The target is an NAD-dependent protein deacetylase from the Terrabacteria group, or possibly one domain of it.

Target sequence: MNAKENIYEKAAELIEKSKKTIVLTGAGISTESGIPDFRSPGTGLWEKMDPMEALSTRVLYNDPIKFYNNGFKILLSMKDAKPNKAHYILAQLEQEGLISGVITQNIDNLHQKAGSHKVFEVHGQTRTGSCINCGEVVSIDLLNSKVEKNEIPPKCDKCNGILRPDVVMFGDPMPEDFERAWREAESSDLMVVIGSSLTVSPVNFLPGLVKHLIIINKSETPEDRRADVVIRESASEALSTILAYLKIAKN

Starting minibinder sequence: MSEEEFVRELRRILREEGAREAYRFMLEWIMRERRRGRGHHIRIIYPPDGADDEALEEAIFRVIEQLER

Co-folded model of the target and the binder:
Amino acid sequence: MNAKENIYEKAAELIEKSKKTIVLTGAGISTESGIPDFRSPGTGLWEKMDPMEALSTRVLYNDPIKFYNNGFKILLSMKDAKPNKAHYILAQLEQEGLISGVITQNIDNLHQKAGSHKVFEVHGQTRTGSCINCGEVVSIDLLNSKVEKNEIPPKCDKCNGILRPDVVMFGDPMPEDFERAWREAESSDLMVVIGSSLTVSPVNFLPGLVKHLIIINKSETPEDRRADVVIRESASEALSTILAYLKIAKN
Amino acid sequence: MSEEEFVRELRRILREEGAREAYRFMLEWIMRERRRGRGHHIRIIYPPDGADDEALEEAIFRVIEQLER
Repeated sequence: MNAKENIYEKAAELIEKSKKTIVLTGAGISTESGIPDFRSPGTGLWEKMDPMEALSTRVLYNDPIKFYNNGFKILLSMKDAKPNKAHYILAQLEQEGLISGVITQNIDNLHQKAGSHKVFEVHGQTRTGSCINCGEVVSIDLLNSKVEKNEIPPKCDKCNGILRPDVVMFGDPMPEDFERAWREAESSDLMVVIGSSLTVSPVNFLPGLVKHLIIINKSETPEDRRADVVIRESASEALSTILAYLKIAKN
Repeated sequence: MSEEEFVRELRRILREEGAREAYRFMLEWIMRERRRGRGHHIRIIYPPDGADDEALEEAIFRVIEQLER
């Protein structure tokens, strides 16, 4: 029948039987690391500002004071976050050959910090910035140092063009990692979705490329009805339990 | 499928089946073209702000504008 243990055992079985498993992560995998889910009401900082206003190319280019006083501060706040158990388990699964990599909506760098190697950052990252005129890449720390000296918008030292963070915002070109993620999903027979509501286009088209689906998310997603397994627990708890079943099966 | 045939079919799907199905068709076609070494001139725009369907339509029209220019 349907016992709670059965859904975790079924998830582990699907992972074991899969020839290629890709993982898709969203903000929910990082809430235990102290990074708020920007789309969830009642998560503090975002209740006081509209994320679409704070993190858009329109605000970045037309009101840089507003961007660098608001959205940019939030990007910087992620810098000191530490990976949680879910991030470490995914890195372990990759090392053991049980997943091929991680597609992430997150910009917090925590998959990399936990030791994951194949990470497709479909919304960019918070490690660097670039000049929109000449393409010169700088560290986010250099970009921030200019902002702290009240150079807003910060300017490129080589060509005096505008520097910006390498985060993908509404209105930006789709990043190269999205194309790579698309190809990875197309070649996978199982996707594990963790901590994503699957409501943000175009990332929410990726599950449709994969026949089998495991969803680990505390809230409903549009893909729940066709998923093979749906788990309504924290990412850390769900992955710890799945890992336990995977170790038993190996033995 | 040529770029002209693609744009024609994309407009038909948008009109008859909606923004989400049109956007899926667009992504599938462009990704297939890129796998074949074509279509790198087509710049896919992350959807602008607004409602999800409205954002998808805007991104679709930006691709159409590139191809009809």

All structures and outcomes here are computed rather than measured, with each effect inferred by comparing how the predicted interfaces rate.

The first round changes binder Tyr23 to Trp and Arg24 to Val, both in helix 2. The original residues rest against target Phe205, and Tyr23 also meets Pro202. Predicted binding is far weaker, and the starting design remains the current lead. The variant cannot be placed reliably on the target, so contacts offer no explanation and neither substitution can be blamed alone.

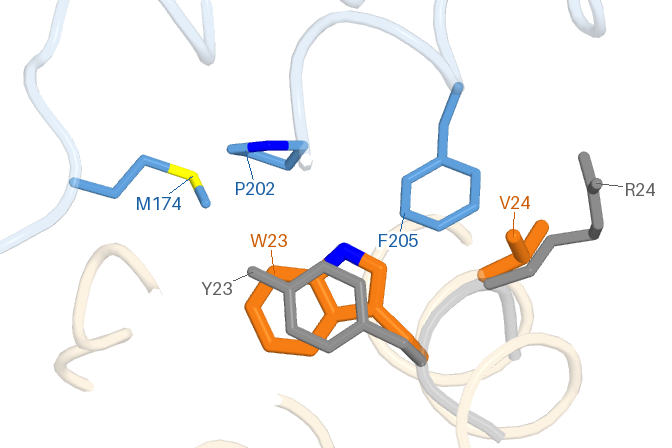
Binder Tyr23 to Trp and Arg24 to Val, with old side chains in gray, new ones in orange, and target Met174, Pro202 and Phe205 in blue. In every panel, a dashed line is a polar contact in that particular model; some don't hold up in repeat predictions, and the text doesn't count them.

Round two combines binder Tyr23 to Gln with Tyr46 to Ser. Tyr23 lies on target Pro202 and Phe205, while Tyr46, in a loop, touches His123, Val168 and Pro202 and hydrogen-bonds to His123. The variant scores level with the current lead and is set aside. Gln23 keeps Phe205 and bonds to target Ser201, and Ser46 retains the backbone hydrogen bonds to target Gly171 and Asp172. Those bonds need no particular side chain, which may explain the tolerance.

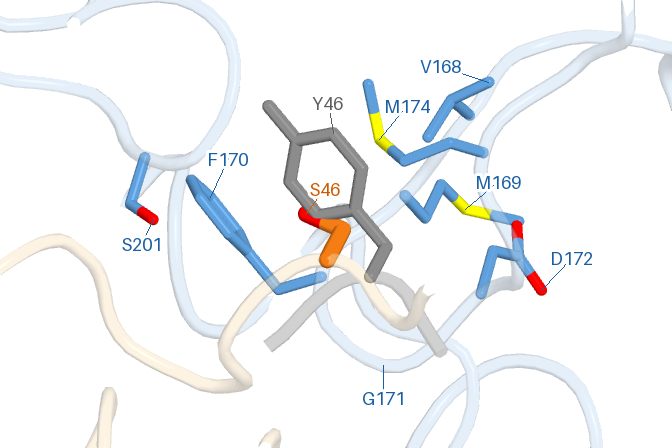
Binder Tyr46 to Ser, near target Val168, Gly171 and Asp172.

Round three changes binder Asp49, a loop residue touching target Met52, to Asn. The substitution is computed to be strongly unfavorable. The binder shifts, and Asn49 hydrogen-bonds to target His123 and the backbones of Val168, Gly171 and Asp172. Meanwhile binder Tyr23, Leu27 and Met31 lose target Pro202, Phe205 and Phe178, respectively. The new polar bonds probably fail to repay the disturbed hydrophobic packing.

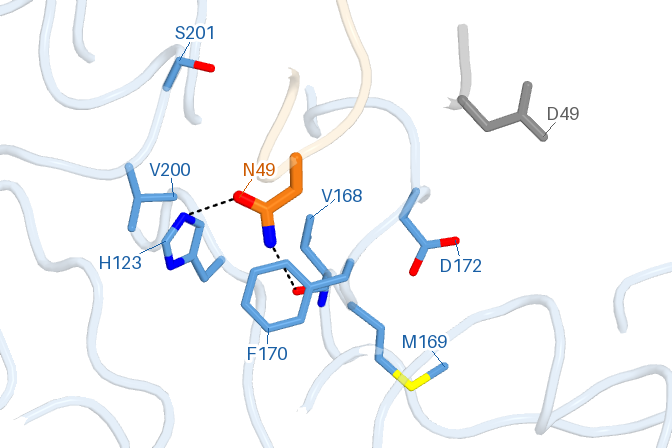
Binder Asp49 to Asn, with the old binder overlaid on the new pose, near target His123, Val168 and Asp172.

In round four, binder Arg20, which lies against target Phe205 from helix 2, changes to Gly, and loop residue Ile44, which touches target Met174, changes to Leu. Predicted binding is essentially unchanged, and neither is kept. Gly20 hardly reaches Phe205, while Leu44 preserves both the packing and a backbone hydrogen bond with Met174. The Arg20 contact appears dispensable, unless the leucine offsets its loss.

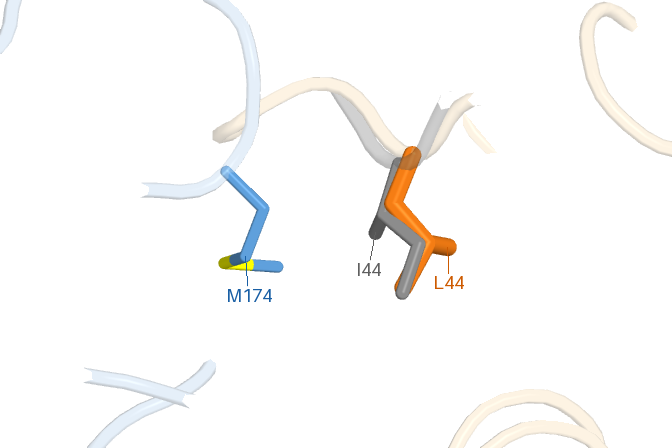
Binder Ile44 to Leu, beside target Met174.

Round five changes binder Ile44 to Val, shortening the side chain against target Met174 by one carbon. Predicted binding is stronger, and this variant becomes the current lead. Val44 holds Met174 as before, but binder Ile45 moves from target Gly171 to Asp172, and Tyr46 gives up its hydrogen bond to target His123. The smaller residue may let the loop settle differently, although the contacts do not clearly explain the gain.

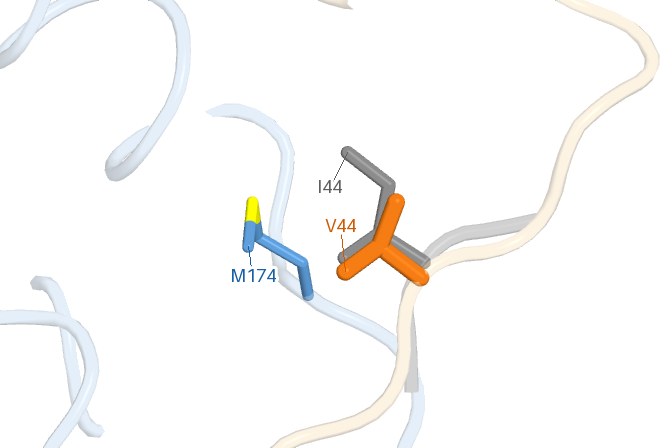
Binder Ile44 to Val, beside target Met174.

Round six pairs binder Pro47 to Phe with Ala55 to Ser. The loop proline touches target Ser201, whereas Ala55, in helix 3, has no consistent partner. The pair is computed to be neutral and is not carried forward. Phe47 adds a backbone hydrogen bond to Ser201, and Ser55 stays unengaged. Elsewhere, the salt bridge from binder Arg34 to target Glu179 disappears, so gains and losses may cancel.

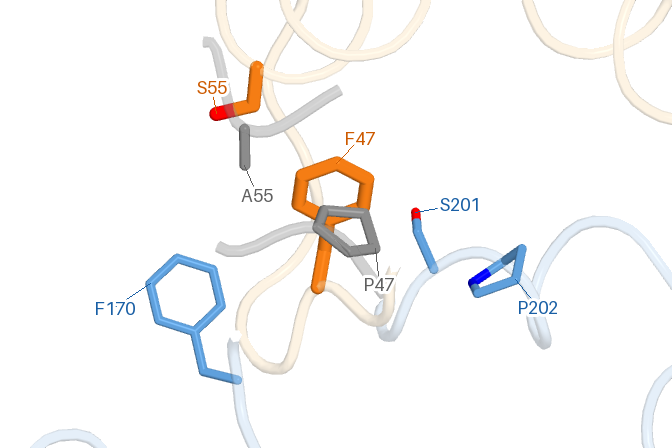
Binder Pro47 to Phe and Ala55 to Ser, with target Phe170, Ser201 and Pro202.

Round seven changes binder Tyr46 to Pro. In the current lead, this tyrosine touches target His123, Val168, Met174, Pro175 and Pro202 and bonds to the backbones of Val122, Gly171 and Asp172. The variant scores about the same, leaving the current lead in place. Proline, which has no amide hydrogen, loses these bonds but lies against target Pro173, Met174 and Pro202. Compact nonpolar packing seems able to compensate.

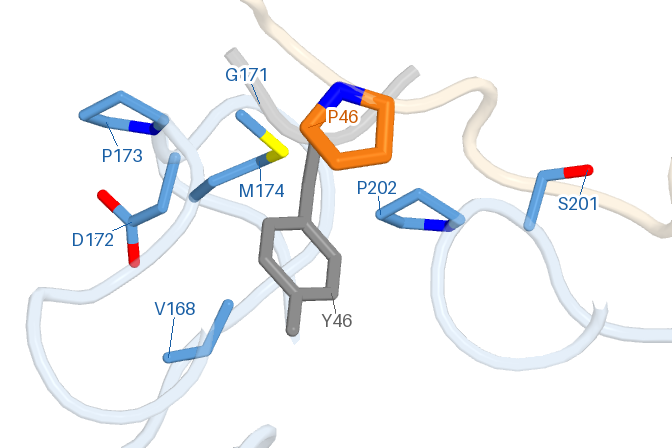
Binder Tyr46 to Pro, with target Gly171, Asp172, Pro173, Met174 and Pro202.

In round eight, binder Tyr23 to Ile accompanies Tyr46 to Lys, replacing one ring on target Pro202 and Phe205 and another beside His123, Val168 and Met174. The result scores far below the current lead. No dependable binding arrangement emerges, so the cause is uncertain. Losing the ring at position 23 could be costly, as could placing a charge in the largely nonpolar surroundings of position 46.

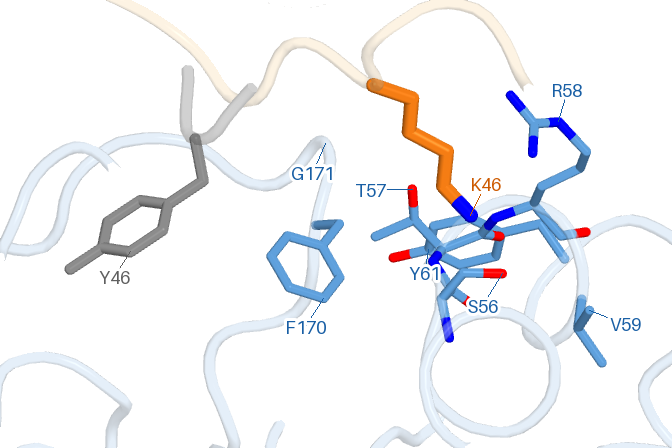
Binder Tyr46 to Lys, with the variant overlaid on the earlier pose, near target Arg58, Tyr61, Phe170 and Gly171.

Round nine changes binder Arg24 to Ile and Val44 to Phe, at positions touching target Phe205 and Met174, respectively. Together they are computed to be highly unfavorable. Both contacts survive, and Phe44 even reaches target Pro202, so lost contacts are not the explanation. The bulky ring may crowd the loop, or the branched isoleucine may suit helix 2 poorly.

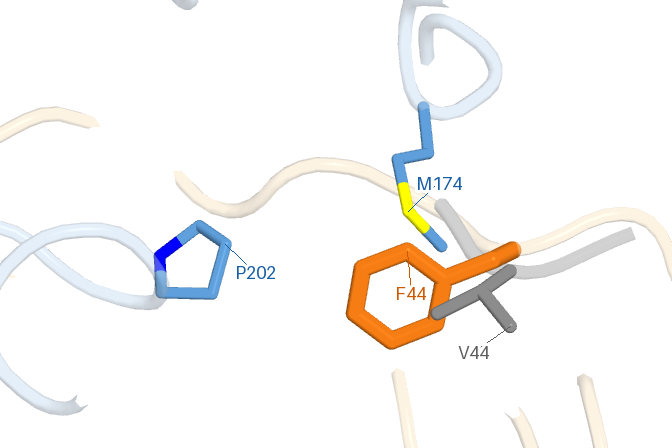
Binder Val44 to Phe, with target Met174 and Pro202.

Round ten changes binder Arg24 to Met and Leu56 to Met. Arg24 rests on target Phe205, and Leu56, in helix 3, only grazes Ser201. Predicted binding is weaker. Met24 keeps Phe205 and adds target Trp182, while Met56 remains marginal, which leaves the decline unexplained. Together with the valine and isoleucine variants, this suggests a preference for Arg24, though each carries a second substitution.

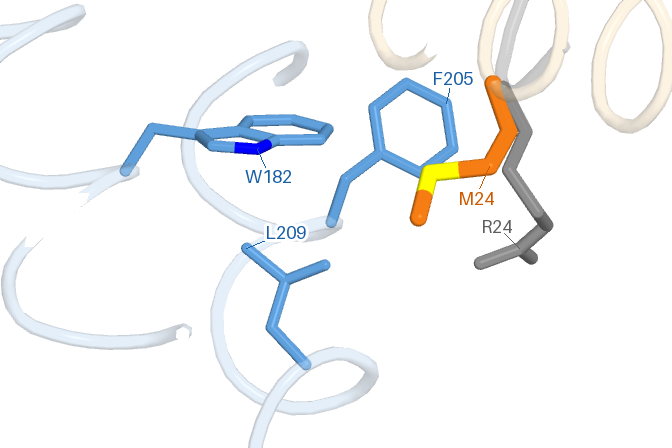
Binder Arg24 to Met, with target Trp182, Phe205 and Leu209.

Round eleven makes two substitutions in helix 2 of the binder: Tyr23 to Ile, over target Pro202 and Phe205, and Glu28 to Trp, against Trp182. This design falls well below the current lead. Ile23 keeps Phe205 but loses Pro202, and Trp28, despite its size, merely brushes target Trp182 and Glu186. Poorer packing at either position could be responsible, but losing Pro202 is unlikely to be the whole reason, since the Gln23 variant tolerates it.

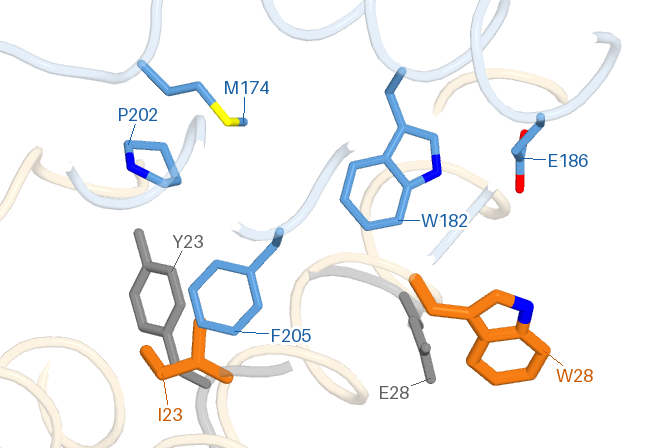
Binder Tyr23 to Ile and Glu28 to Trp, with target Trp182, Glu186, Pro202 and Phe205.

Round twelve changes only binder Leu56, at the edge of contact with target Ser201, to Ile. The substitution is computed to be unfavorable. Ile56 is just as peripheral, yet binder Arg43, Ile45 and Pro47 lose target Pro173, Asp172 and Ser201, respectively, while other loop contacts form. Branching close to the backbone of helix 3 may alter how the loop is supported.

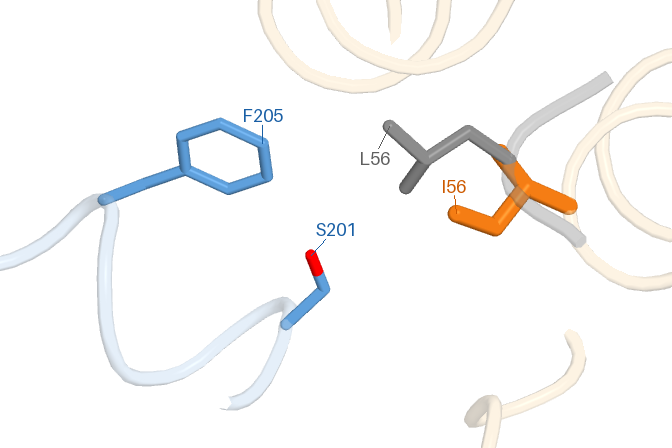
Binder Leu56 to Ile, with target Ser201 and Phe205.

Round thirteen combines binder Arg20 to Val, against target Phe205, with Tyr46 to Pro, at the residue bonded to target Val122, Gly171 and Asp172. Predicted binding is comparable, and the current lead stands. Val20 maintains the Phe205 contact, Pro46 again meets target Pro173, Met174 and Pro202, and binder Asp49 gains a salt bridge to target Arg39. Both substituted positions again appear permissive.

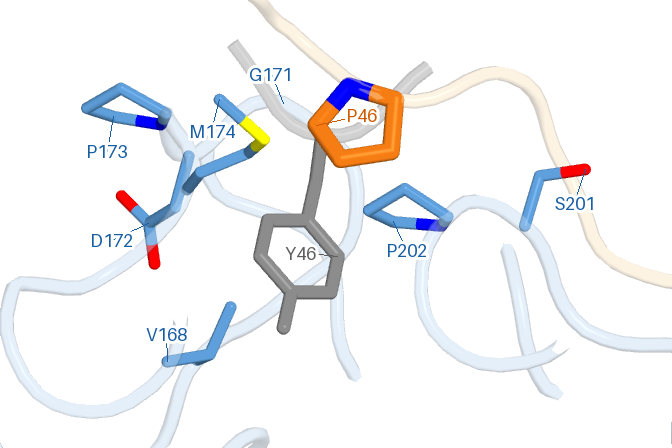
Binder Tyr46 to Pro, near target Val168, Pro173, Met174 and Pro202.

Round fourteen changes binder Val44 to Ala and Ile45 to Phe, loop neighbors that touch target Met174 and Asp172, respectively. The variant scores above the current lead and replaces it, carrying both substitutions forward. Ala44 keeps the packing and backbone bond with Met174, while Phe45 spans target Asp172 and Pro173. Binder Tyr46 now reaches target Phe178, and binder Pro47 and Arg62 bond to the backbone of Gly171. Aromatic rings often stack well on proline, which may help seat the whole loop.

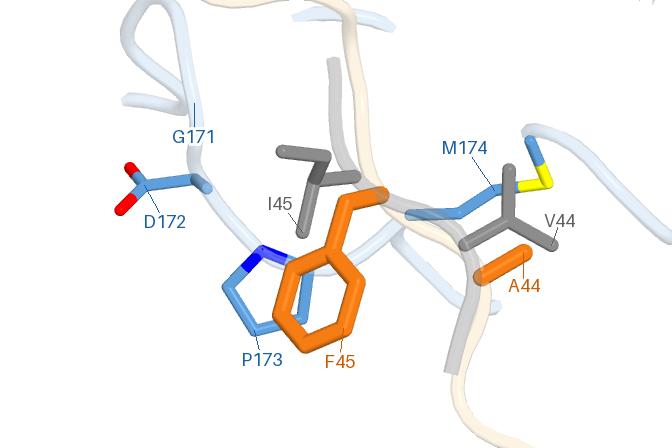
Binder Ile45 to Phe and Val44 to Ala, with target Gly171, Asp172, Pro173 and Met174.

Round fifteen changes binder Ala44, which touches and bonds to target Met174, to Ile. The computed effect is negligible, so alanine stays. Ile44 keeps the backbone bond without the packing. Because this variant differs from the start only by Phe45 yet matches the current lead, the phenylalanine probably supplies most of the preceding gain, and a small residue at position 44 seems to matter less in its presence.

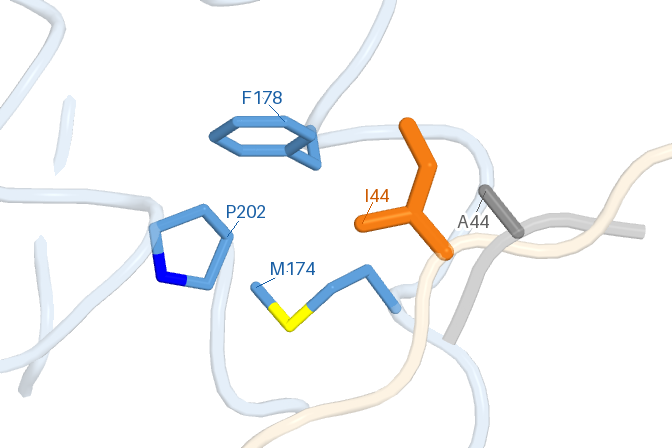
Binder Ala44 to Ile, with target Met174, Phe178 and Pro202.

Round sixteen changes binder Arg20 to Tyr and Arg34 to Val, both in helix 2. Arg20 touches target Phe205, and Arg34 forms a salt bridge with Glu179. Predicted binding is much weaker. Each new residue still touches the same partner, but valine cannot pair with a charge. The lost salt bridge may contribute, although round six loses it without net cost, so the tyrosine or valine's low helix propensity could also matter.

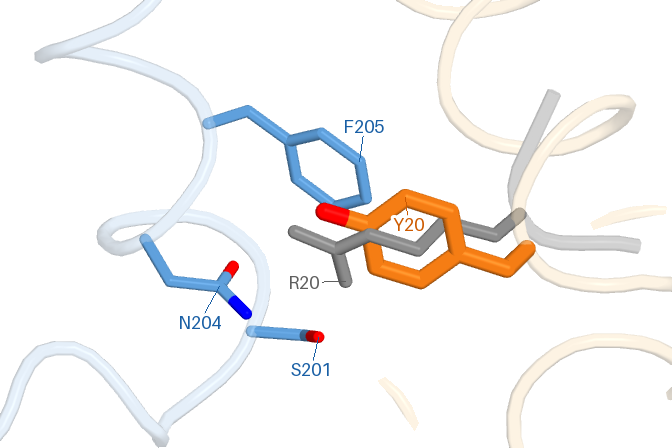
Binder Arg20 to Tyr, with target Ser201, Asn204 and Phe205.

The best design overall is that of round fourteen, which differs from the start by Ile44 to Ala and Ile45 to Phe. Its predicted binding is stronger than that of the start, and its interface is modelled with confidence.

Final sequence: MSEEEFVRELRRILREEGAREAYRFMLEWIMRERRRGRGHHIRAFYPPDGADDEALEEAIFRVIEQLER

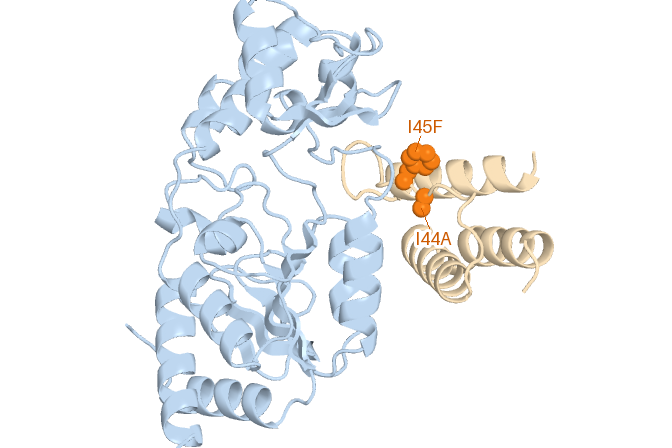
The final complex, with the target in pale blue, the binder in pale orange, and the side chains that differ from the start as orange spheres.

The predictions favor a binder that engages this target through a helix and a loop. On helix 2, binder Tyr23, Leu27 and Met31 supply aromatic and aliphatic side chains to the surface formed by target Met174, Phe178, Trp182, Pro202 and Phe205. Binder Arg24 and Glu28 flank this patch, while Arg34 and Arg35 pair with target Glu179 and Glu186. In the loop, binder positions 44, 46 and 47 form backbone hydrogen bonds with target Gly171, Asp172 and Met174. The best-supported choices there are an aromatic ring at position 45, against target Pro173, and a small or medium aliphatic residue at 44. Position 46 accepts Tyr, Ser or Pro, and position 20 accepts Arg, Gly or Val in the combinations tried.

The predictions disfavor binder Asn49 and Ile56 individually, although both look conservative. They also disfavor variants carrying Trp or Ile at 23, a nonpolar residue at 24, or Tyr20, Trp28, Val34, Phe44 or Lys46, though that evidence comes only from paired substitutions. Added contacts alone do not ensure stronger predicted binding, and the favored designs refine the loop while preserving the packing of the helix.